# Nanobody variants against a DUF4440 domain-containing protein

The surface that the nanobody covered on this DUF4440 domain-containing protein was a leucine- and aromatic-rich patch where helices met strands, bordered by loops carrying histidine, arginine and proline. All structures and binding outcomes described here were computed rather than measured.

Target sequence: MADSDELLALEHDGWQALCRGTGAAHYGRLMTDDGLMVLAHGLVLDRAAVVASLDQAPPWDTYQIHDERLVEGVPGATALVYTARATRAGERPFVALMSSLYVRRDGELRLALYQQTPIPGDTDQGAGTHTRRCSFLPAR

Starting nanobody sequence: EVQLVESGGGLVQPGRSLTLSCAASGFTFNPEFMGWYRQAPGKQRELVAAITPFVTYYADSVKGRFTISRDNAKNSIYLQMNSLRPEDTALYYCAAYQQSSIPYYWGQGTQVTVSS

Predicted structure:
């Protein structure tokens, strides 16, 4: 059974991979065969599309996760809901409510659904934030 | 005050190429989302390609043939369309979204017709 710390660690691993530019490999391994990403601007991508599309995206410079909460609606599936804020030079911050639904397959937690709900872009930039820098090597 | 102006449409034979351009103006800062939609007669508007904060997207029907690019200095996006097919015939729209849940901005469209 997954707990909040375990799912939060997986979400940090994912954001770190996006910072390193290795998100395609990371989510290609993490997502279930039928997993979906529902992205902030109306894209619904299956695992293959996620892999192809993330290879074409620049890495993030910083990110933060806060206000995490666990949702345990049914046996075998647990979601972590949180607020994400990510920044990249020359762009306004990306801010979204995130929902990551994990299932256990063969003893491993796998990502079945990854949903972004965008927060309007006129929110206070930087106020009350606890920024983590992406401390890893530049990525592809 | 925000404007999106498309250009580059036309009549071409199958197998040929076109480049569409979309110049954006009036934005306070670079839009988070810019993309190309198309609408063929009798069909719903579909997303063809987009540059978003999280991914660069291509519809399955155009992967390997179309390439989206963005020039932030000119606040413009381009759609290179190679190996055009009659099925690509449509009115092509530039679209952009900036910061809030406020509606997407749309251009007027540029017609692409692929026929012998």
């Amino acid at each position: 059974m997954a707990d909040s710390d375990e799912l939060l660690a997986l979400e940090h691993d994912g954001w770190q991979a996006l910072c390193r530019g290795t998100g395609a490999a990371h989510y290609g391994r993490l997502m279930t065969d039928d997993g979906l990403m529902v992205l902030a601007h109306g894209l619904v991508l299956d695992r293959a599309a996620v892999v192809a599309s993330l290879d074409q995206a620049p890495p993030w410079d910083t990110y933060q996760i806060h206000d995490e909460r666990l949702v345990e609606g049914v046996p075998g599936a647990t979601a972590l809901v949180y607020t994400a804020r990510a920044t990249r030079a020359g762009e306004r911050p990306f801010v979204a409510l995130m929902s990551s639904l994990y299932v256990r397959r063969d003893g491993e937690l796998r990502l079945a659904l990854y949903q972004q709900t965008p927060i309007p872009g006129d929110t206070d930039q930087g106020a009350g934030t606890h920024t983590r820098r992406c401390s890893f090597l530049p990525a592809r | 005050e925000v404007q999106l102006v498309e250009s580059g449409g036309g009549l071409v034979q199958p197998g040929r190429s076109l480049t569409l351009s979309c110049a954006a103006s009036g934005f306070t800062f670079n839009p988070e989302f810019m993309g190309w939609y198309r609408q063929a007669p009798g069909k719903q508007r579909e997303l063809v390609a987009a540059i978003t904060p999280f991914v660069t997207y291509y519809a399955d029907s155009v992967k390997g043939r179309f390439t989206i690019s963005r020039d932030n200095a000119k606040n413009s996006i381009y759609l290179q369309m190679n190996s055009l097919r009659p099925e690509d015939t449509a009115l092509y729209y530039c679209a952009a979204y900036q910061q809030s849940s406020i509606p997407y901005y749309w251009g007027q469209g540029t017609q692409v017709t692929v026929s012998s």

Residues are numbered sequentially along each chain, not by an antibody scheme. The starting nanobody laid CDR2 across the hydrophobic patch, while CDR1 and CDR3 met at target His41. Each mutant was made from, and compared with, the best design up to that point, called the incumbent.

## 1. Phe54→Met and Gln99→Tyr

Phe54→Met in CDR2 with Gln99→Tyr in CDR3 weakened predicted binding. Binder Phe54 had nestled among target Trp15, Leu18, Leu39, Leu54, Tyr114 and Gln116, whereas Gln99 had only grazed the loop around target Pro120. The mutant could not be placed reliably. Losing the well-packed ring was the likelier cause, though the mutations were not separated, and the starting design stayed.

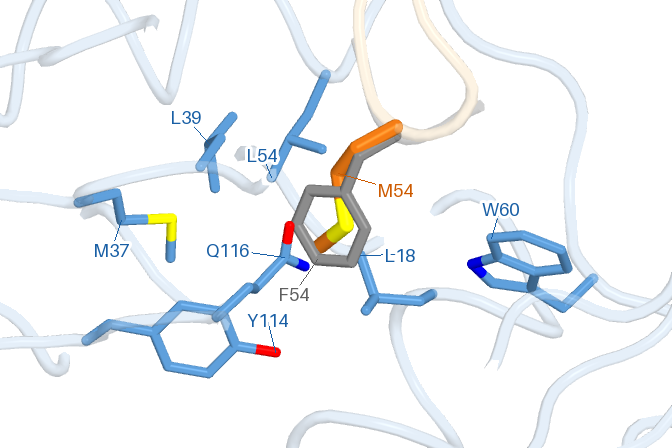
Phe54→Met, with the old side chain gray, the new one orange, and target residues including Leu18, Leu39 and Trp60 blue. Only one of the repeated predictions is pictured each time, with dashes for its possible hydrogen bonds; the description keeps to bonds found in a majority of the models.

## 2. Phe29→His

Predicted binding was stronger with Phe29→His in CDR1, and this mutant became the incumbent. Phenylalanine had rested against target Arg92; histidine kept that contact and added a hydrogen bond. A ring able to accept a hydrogen bond plausibly suited arginine better. Elsewhere, binder Pro53 lost contact with target Trp60, and binder Tyr104 moved its hydrogen bond from the backbone of target His41 to the side chain.

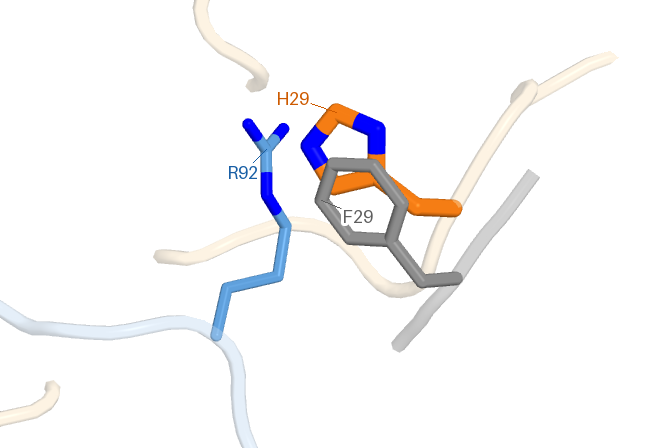
Phe29→His beside target Arg92.

## 3. His29→Phe and Pro53→Ser

The reversion His29→Phe, paired with Pro53→Ser in CDR2, left predicted binding about the same, so the incumbent remained. Binder position 29 lost its hydrogen bond to target Arg92. The new serine kept proline's backbone bond to target Arg88 but not its contact with Phe94. Binder Asn30 gained a hydrogen bond to the backbone of target Gly90, while Thr56 lost one to target Gln56. Since the reversion alone would have been a step back, serine may have compensated.

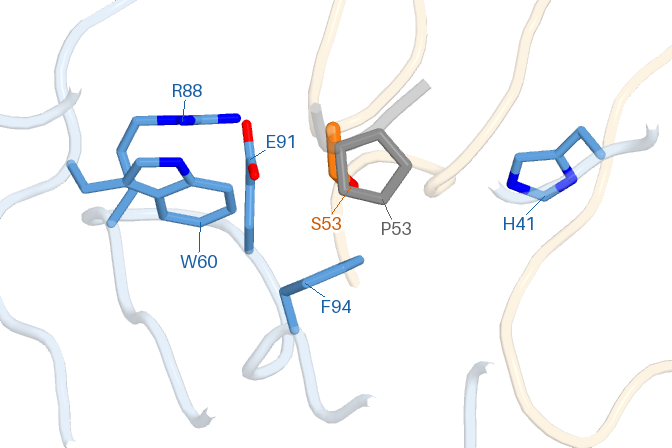
Pro53→Ser with target Trp60, Arg88 and Phe94.

## 4. Val55→Met and Gln99→Met

Val55→Met in CDR2 and Gln99→Met made predicted binding much weaker, and neither was kept. Binder Val55 had fitted against target Leu39, Ser53 and Leu54, and Gln99 against target Pro120. No dependable model of the complex emerged. Methionine may have been too long for the valine's space, but either mutation could have been responsible.

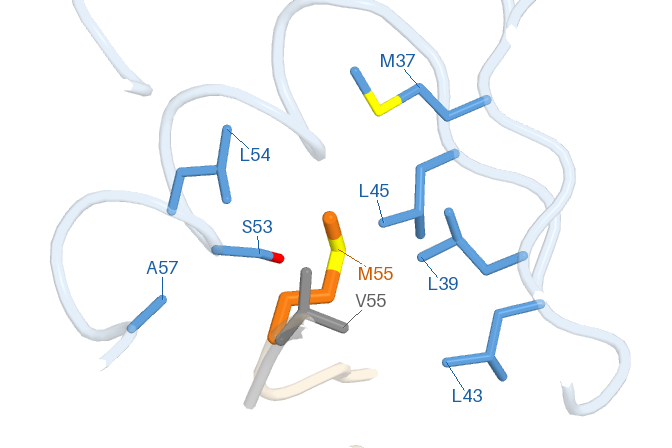
Val55→Met among target Leu39, Leu45, Ser53 and Leu54.

## 5. Phe33→Tyr and Val55→Ile

The mutant carrying Phe33→Tyr in CDR1 and Val55→Ile had weaker predicted binding and was set aside. Binder Phe33 had lain against target His41, and Val55 against target Leu39, Ser53 and Leu54; the new contacts were uncertain. The mutations added only a hydroxyl and a carbon, suggesting that at least one site had little tolerance for extra bulk or polarity.

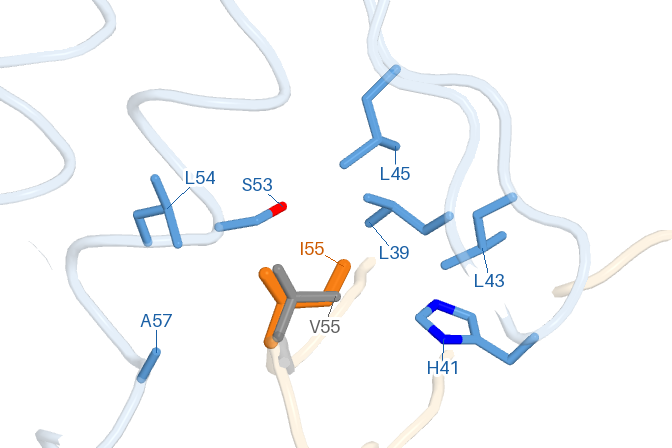
Val55→Ile near target Leu39, Leu43, Leu45 and Leu54.

## 6. Phe54→Trp and Tyr58→Ile

Predicted binding was far weaker after Phe54→Trp and Tyr58→Ile, both in CDR2, and the incumbent stood. Binder Phe54 had occupied the hydrophobic pocket by target Trp15 and Leu18, while Tyr58 had merely brushed target Gln56. An indole too large for the pocket was a reasonable explanation, although the mutant had no trustworthy pose to confirm it.

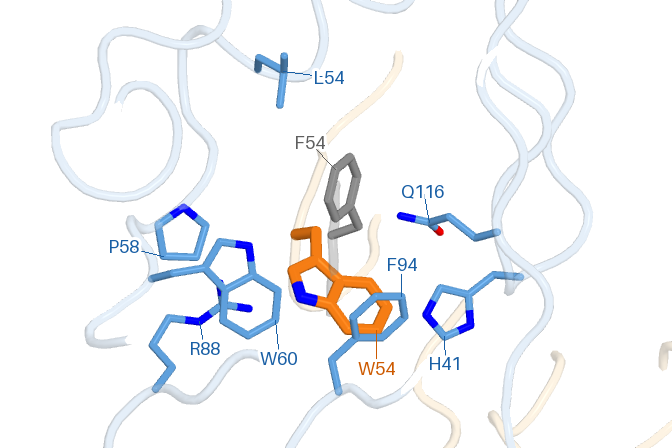
Phe54→Trp with target Leu54, Trp60, Arg88 and Phe94.

## 7. Thr52→Asp and Thr56→Ile

Thr52→Asp and Thr56→Ile in CDR2 strengthened predicted binding, and both were carried forward. Binder position 52 shifted its contact from target His41 to Leu43. Ile56 still lay against target Gln56, though without threonine's hydrogen bond to that residue's backbone.

Neighbouring contacts rearranged. Binder Phe33 reached target Leu43, and Pro53 reached target His41 and Trp60, while binder Phe54 lost target Leu39 and Tyr114, and Tyr57 lost target Leu43. The loop may have settled more favorably overall, but the contacts did not clearly explain the gain or assign it to either mutation.

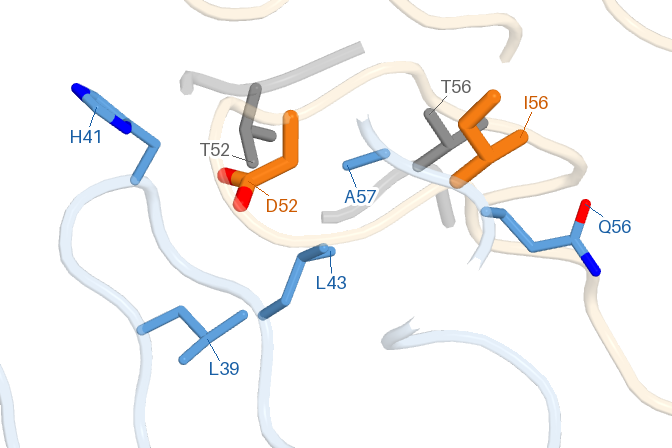
Thr52→Asp and Thr56→Ile with target His41, Leu43 and Gln56.

## 8. Phe54→Leu and Tyr57→Met

With Phe54→Leu and Tyr57→Met in CDR2, predicted binding became much weaker, and the pair was dropped. In the incumbent, Phe54 touched target Trp15, Leu18, Leu54, Trp60, Phe94 and Gln116, and Tyr57 covered target Leu45. The mutant's position was unresolved. Both replacements were hydrophobic, so ring shape or size probably mattered at one site or both.

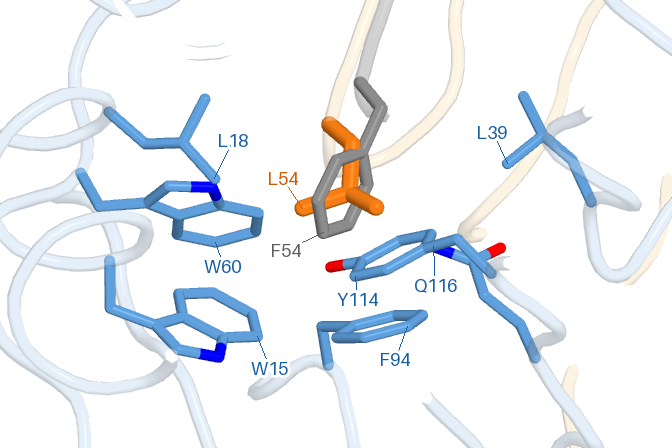
Phe54→Leu among target Trp15, Leu18, Trp60 and Phe94.

## 9. Phe33→Gln and Pro53→Glu

Phe33→Gln together with Pro53→Glu gave far weaker predicted binding and was rejected. Binder Phe33 had contacted target His41 and Leu43. Pro53 had sat against target His41, Trp60 and Phe94, its backbone hydrogen-bonded to Arg88. The new side chains could not be located with confidence, but burying polar or charged groups on this largely nonpolar surface was probably costly, even with an arginine nearby.

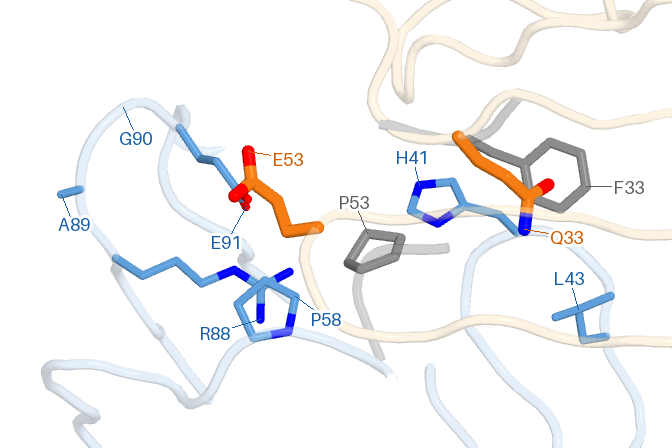
Phe33→Gln and Pro53→Glu, laid onto the incumbent's pose, with target His41, Leu43 and Arg88.

## 10. Ile56→Leu and Ser100→Phe

Combining Ile56→Leu with Ser100→Phe in CDR3 greatly weakened predicted binding, leaving the incumbent in place. Binder Ile56 had leaned on target Gln56, and Ser100 had just reached target Pro120. No reliable pose was obtained. Replacing a small serine with a bulky ring was the more drastic change and may have crowded the target loop, though this mutant alone could not show that.

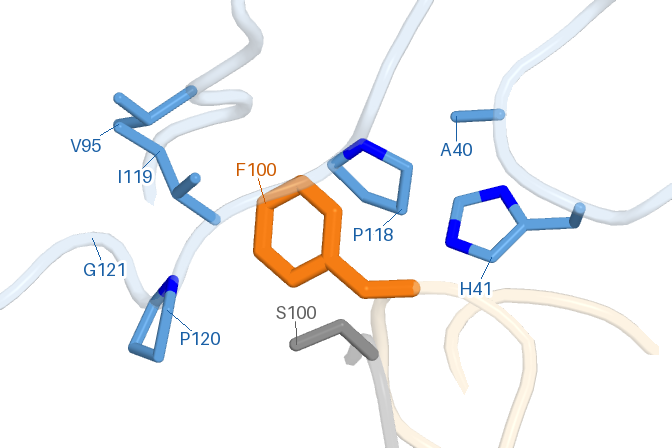
Ser100→Phe, superimposed on the incumbent's pose, near target Pro118, Ile119 and Pro120.

## 11. Phe54→Met and Tyr97→Phe

Predicted binding was weaker for Phe54→Met plus the CDR3 mutation Tyr97→Phe, so neither was adopted. Methionine retained target Leu18, Leu54 and Trp60 and picked up Leu39, but lost Trp15, Phe94 and Gln116. Binder Phe97 met target His41 as tyrosine had. The changed contacts pointed to poorer filling of the pocket, consistent with mutant 1.

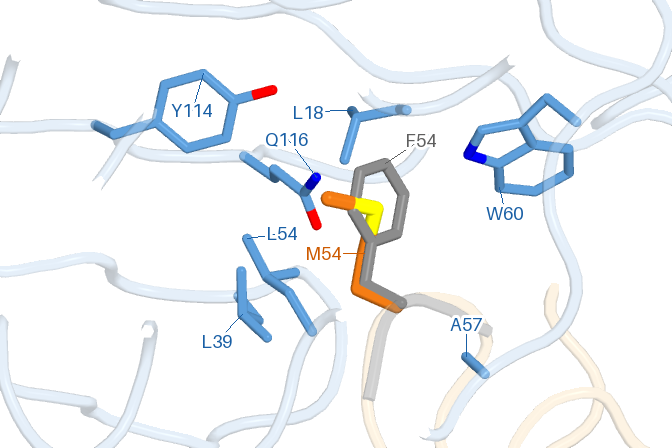
Phe54→Met with target Leu18, Leu39, Leu54 and Trp60.

## 12. Tyr97→Leu and Tyr104→Ile

Two CDR3 mutations, Tyr97→Leu and Tyr104→Ile, produced stronger predicted binding and a new incumbent. Binder Leu97 preserved the contact with target His41. Ile104 gave up tyrosine's hydrogen bond to that histidine's backbone and made no consistent target contact, while binder Tyr57 regained target Leu43. Both tyrosines thus appeared dispensable, but the contacts offered little explanation for the gain, and neither mutation could be credited alone.

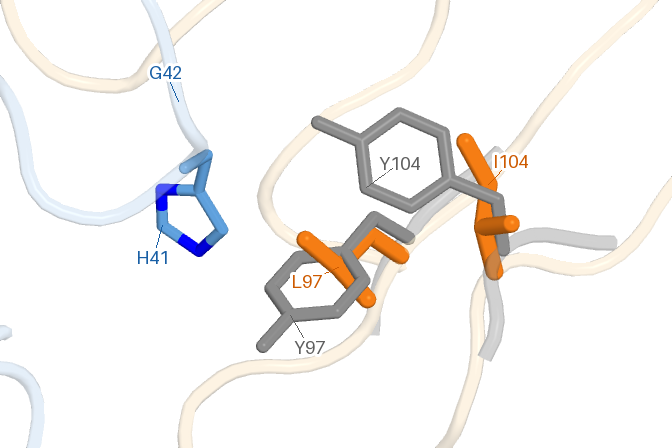
Tyr97→Leu and Tyr104→Ile with target His41 and Gly42.

## 13. Phe33→Val and Ser100→Ile

Phe33→Val and Ser100→Ile left predicted binding much weaker and were discarded. Binder Phe33 had spanned target His41 and Leu43, and Ser100 had rested on target Pro120. The mutant had no convincing placement. Valine may have been too short to replace the ring, isoleucine too bulky beside the proline, or both.

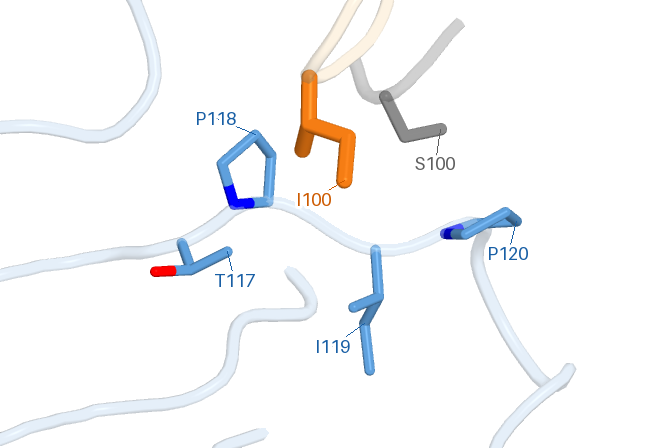
Ser100→Ile, overlaid on the incumbent's pose, beside target Pro118, Ile119 and Pro120.

## 14. Phe33→Leu and Tyr58→Leu

The pairing of Phe33→Leu with Tyr58→Leu made predicted binding far weaker, and the incumbent held. Binder Leu33 still touched target His41 and Leu43, and position 58 had no stable target contact before or after. However, the nanobody shifted, separating its His29 from target Arg92, Asp52 from target Leu43, and Pro53 from target Trp60. The flat ring at position 33 may have helped set the binding orientation, although an indirect role for Tyr58 remained possible.

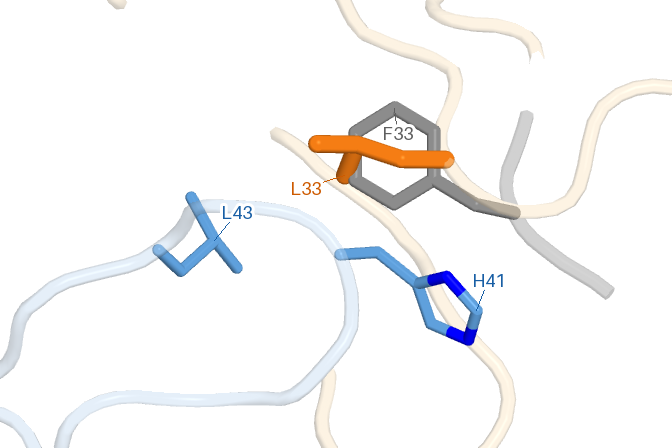
Phe33→Leu beside target His41 and Leu43.

## 15. Phe54→Leu

On its own, Phe54→Leu weakened predicted binding and was not retained. The smaller side chain contacted target Leu18, Leu39 and Leu54 but no longer reached Trp15, Trp60, Phe94 or Gln116. This isolated the value of phenylalanine, which probably lay in reaching the pocket's aromatic walls. The larger loss in mutant 8 suggested an added cost from Tyr57→Met, though that mutant came from an earlier incumbent.

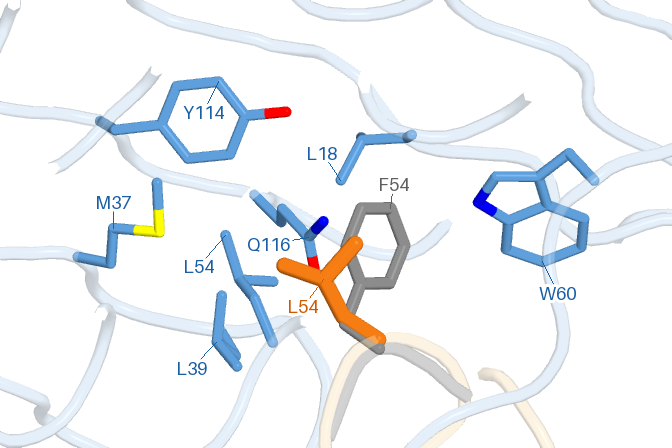
Phe54→Leu with target Leu18, Leu39, Leu54 and Trp60.

## 16. Phe33→Leu and Phe54→Val

Much weaker predicted binding followed Phe33→Leu and Phe54→Val, and the incumbent was unchanged. The binder lost both the ring over target His41 and Leu43 and the ring in the pocket by target Trp15 and Trp60. The complex could not be modelled confidently, but the result fitted the earlier losses with smaller side chains at these positions.

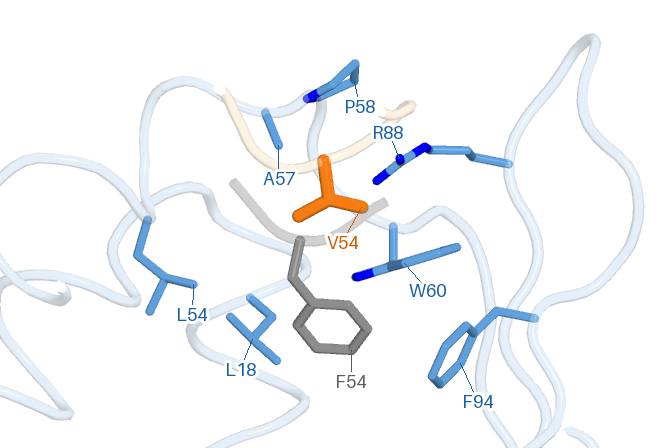
Phe54→Val, laid onto the incumbent's pose, with target Leu18, Leu54, Trp60 and Phe94.

## 17. Ile56→Leu

Ile56→Leu alone left predicted binding essentially unchanged, so isoleucine stayed. Leucine kept the contact with target Gln56 and formed a backbone-to-backbone hydrogen bond with target Ser53. Binder Phe54 exchanged target Trp60 and Phe94 for Leu39 and Tyr114, and binder Tyr57 lost target Leu43. This tolerance pointed to Ser100→Phe as the likely problem in mutant 10, allowing for the different background.

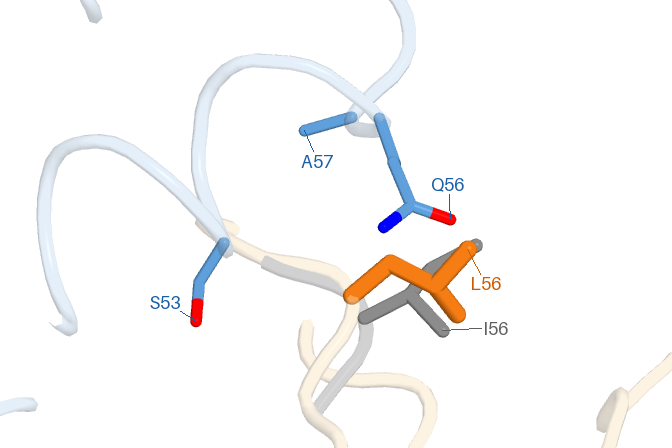
Ile56→Leu with target Ser53, Gln56 and Ala57.

## The final design

Mutant 12 was the best overall, carrying Phe29→His, Thr52→Asp, Thr56→Ile, Tyr97→Leu and Tyr104→Ile. Its predicted binding was much stronger than that of the starting nanobody, and its interface was modelled with moderate confidence.

Final nanobody sequence: EVQLVESGGGLVQPGRSLTLSCAASGFTHNPEFMGWYRQAPGKQRELVAAIDPFVIYYADSVKGRFTISRDNAKNSIYLQMNSLRPEDTALYYCAALQQSSIPIYWGQGTQVTVSS

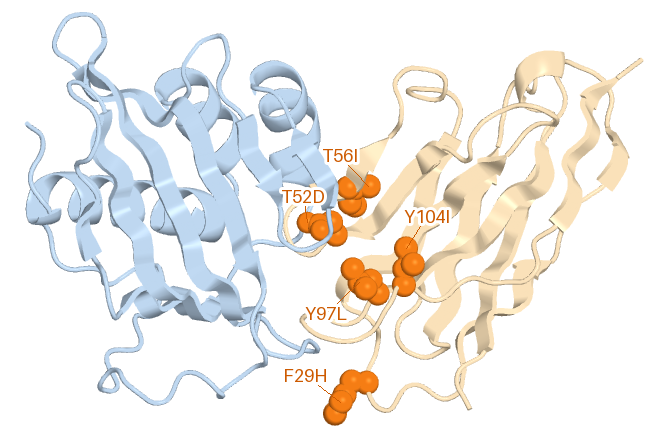
The final complex, with the target pale blue, the binder pale orange, and side chains that differ from the start as orange spheres.

## What the target wanted from a binder

The predictions favored an interface centred on CDR2, with binder Phe54 in the pocket lined by target Trp15, Leu18, Leu54, Trp60 and Phe94. Leucine there weakened predicted binding, as did every pair containing methionine, valine or tryptophan. Around it, they favored a compact Val55 and an aromatic Tyr57 against the target's leucines, and Phe33 across target His41 and Leu43, although the evidence for these three came from double mutants.

At the rim, histidine was preferred to phenylalanine at binder position 29, opposite target Arg92. Asp52 with Ile56, and Leu97 with Ile104, were favored as pairs, and leucine served about equally at position 56. Proline or serine at binder position 53 preserved the backbone bond to target Arg88. In the final model, binder Gln99 hydrogen-bonded to the backbones of target Val95 and Ile119, and the small Ser100 lay against target Pro120.

With the same caution about paired mutations, the predictions argued against replacing the binder's phenylalanines at 33 and 54, enlarging Val55, placing glutamate at 53, or putting bulky hydrophobic side chains at 99 and 100.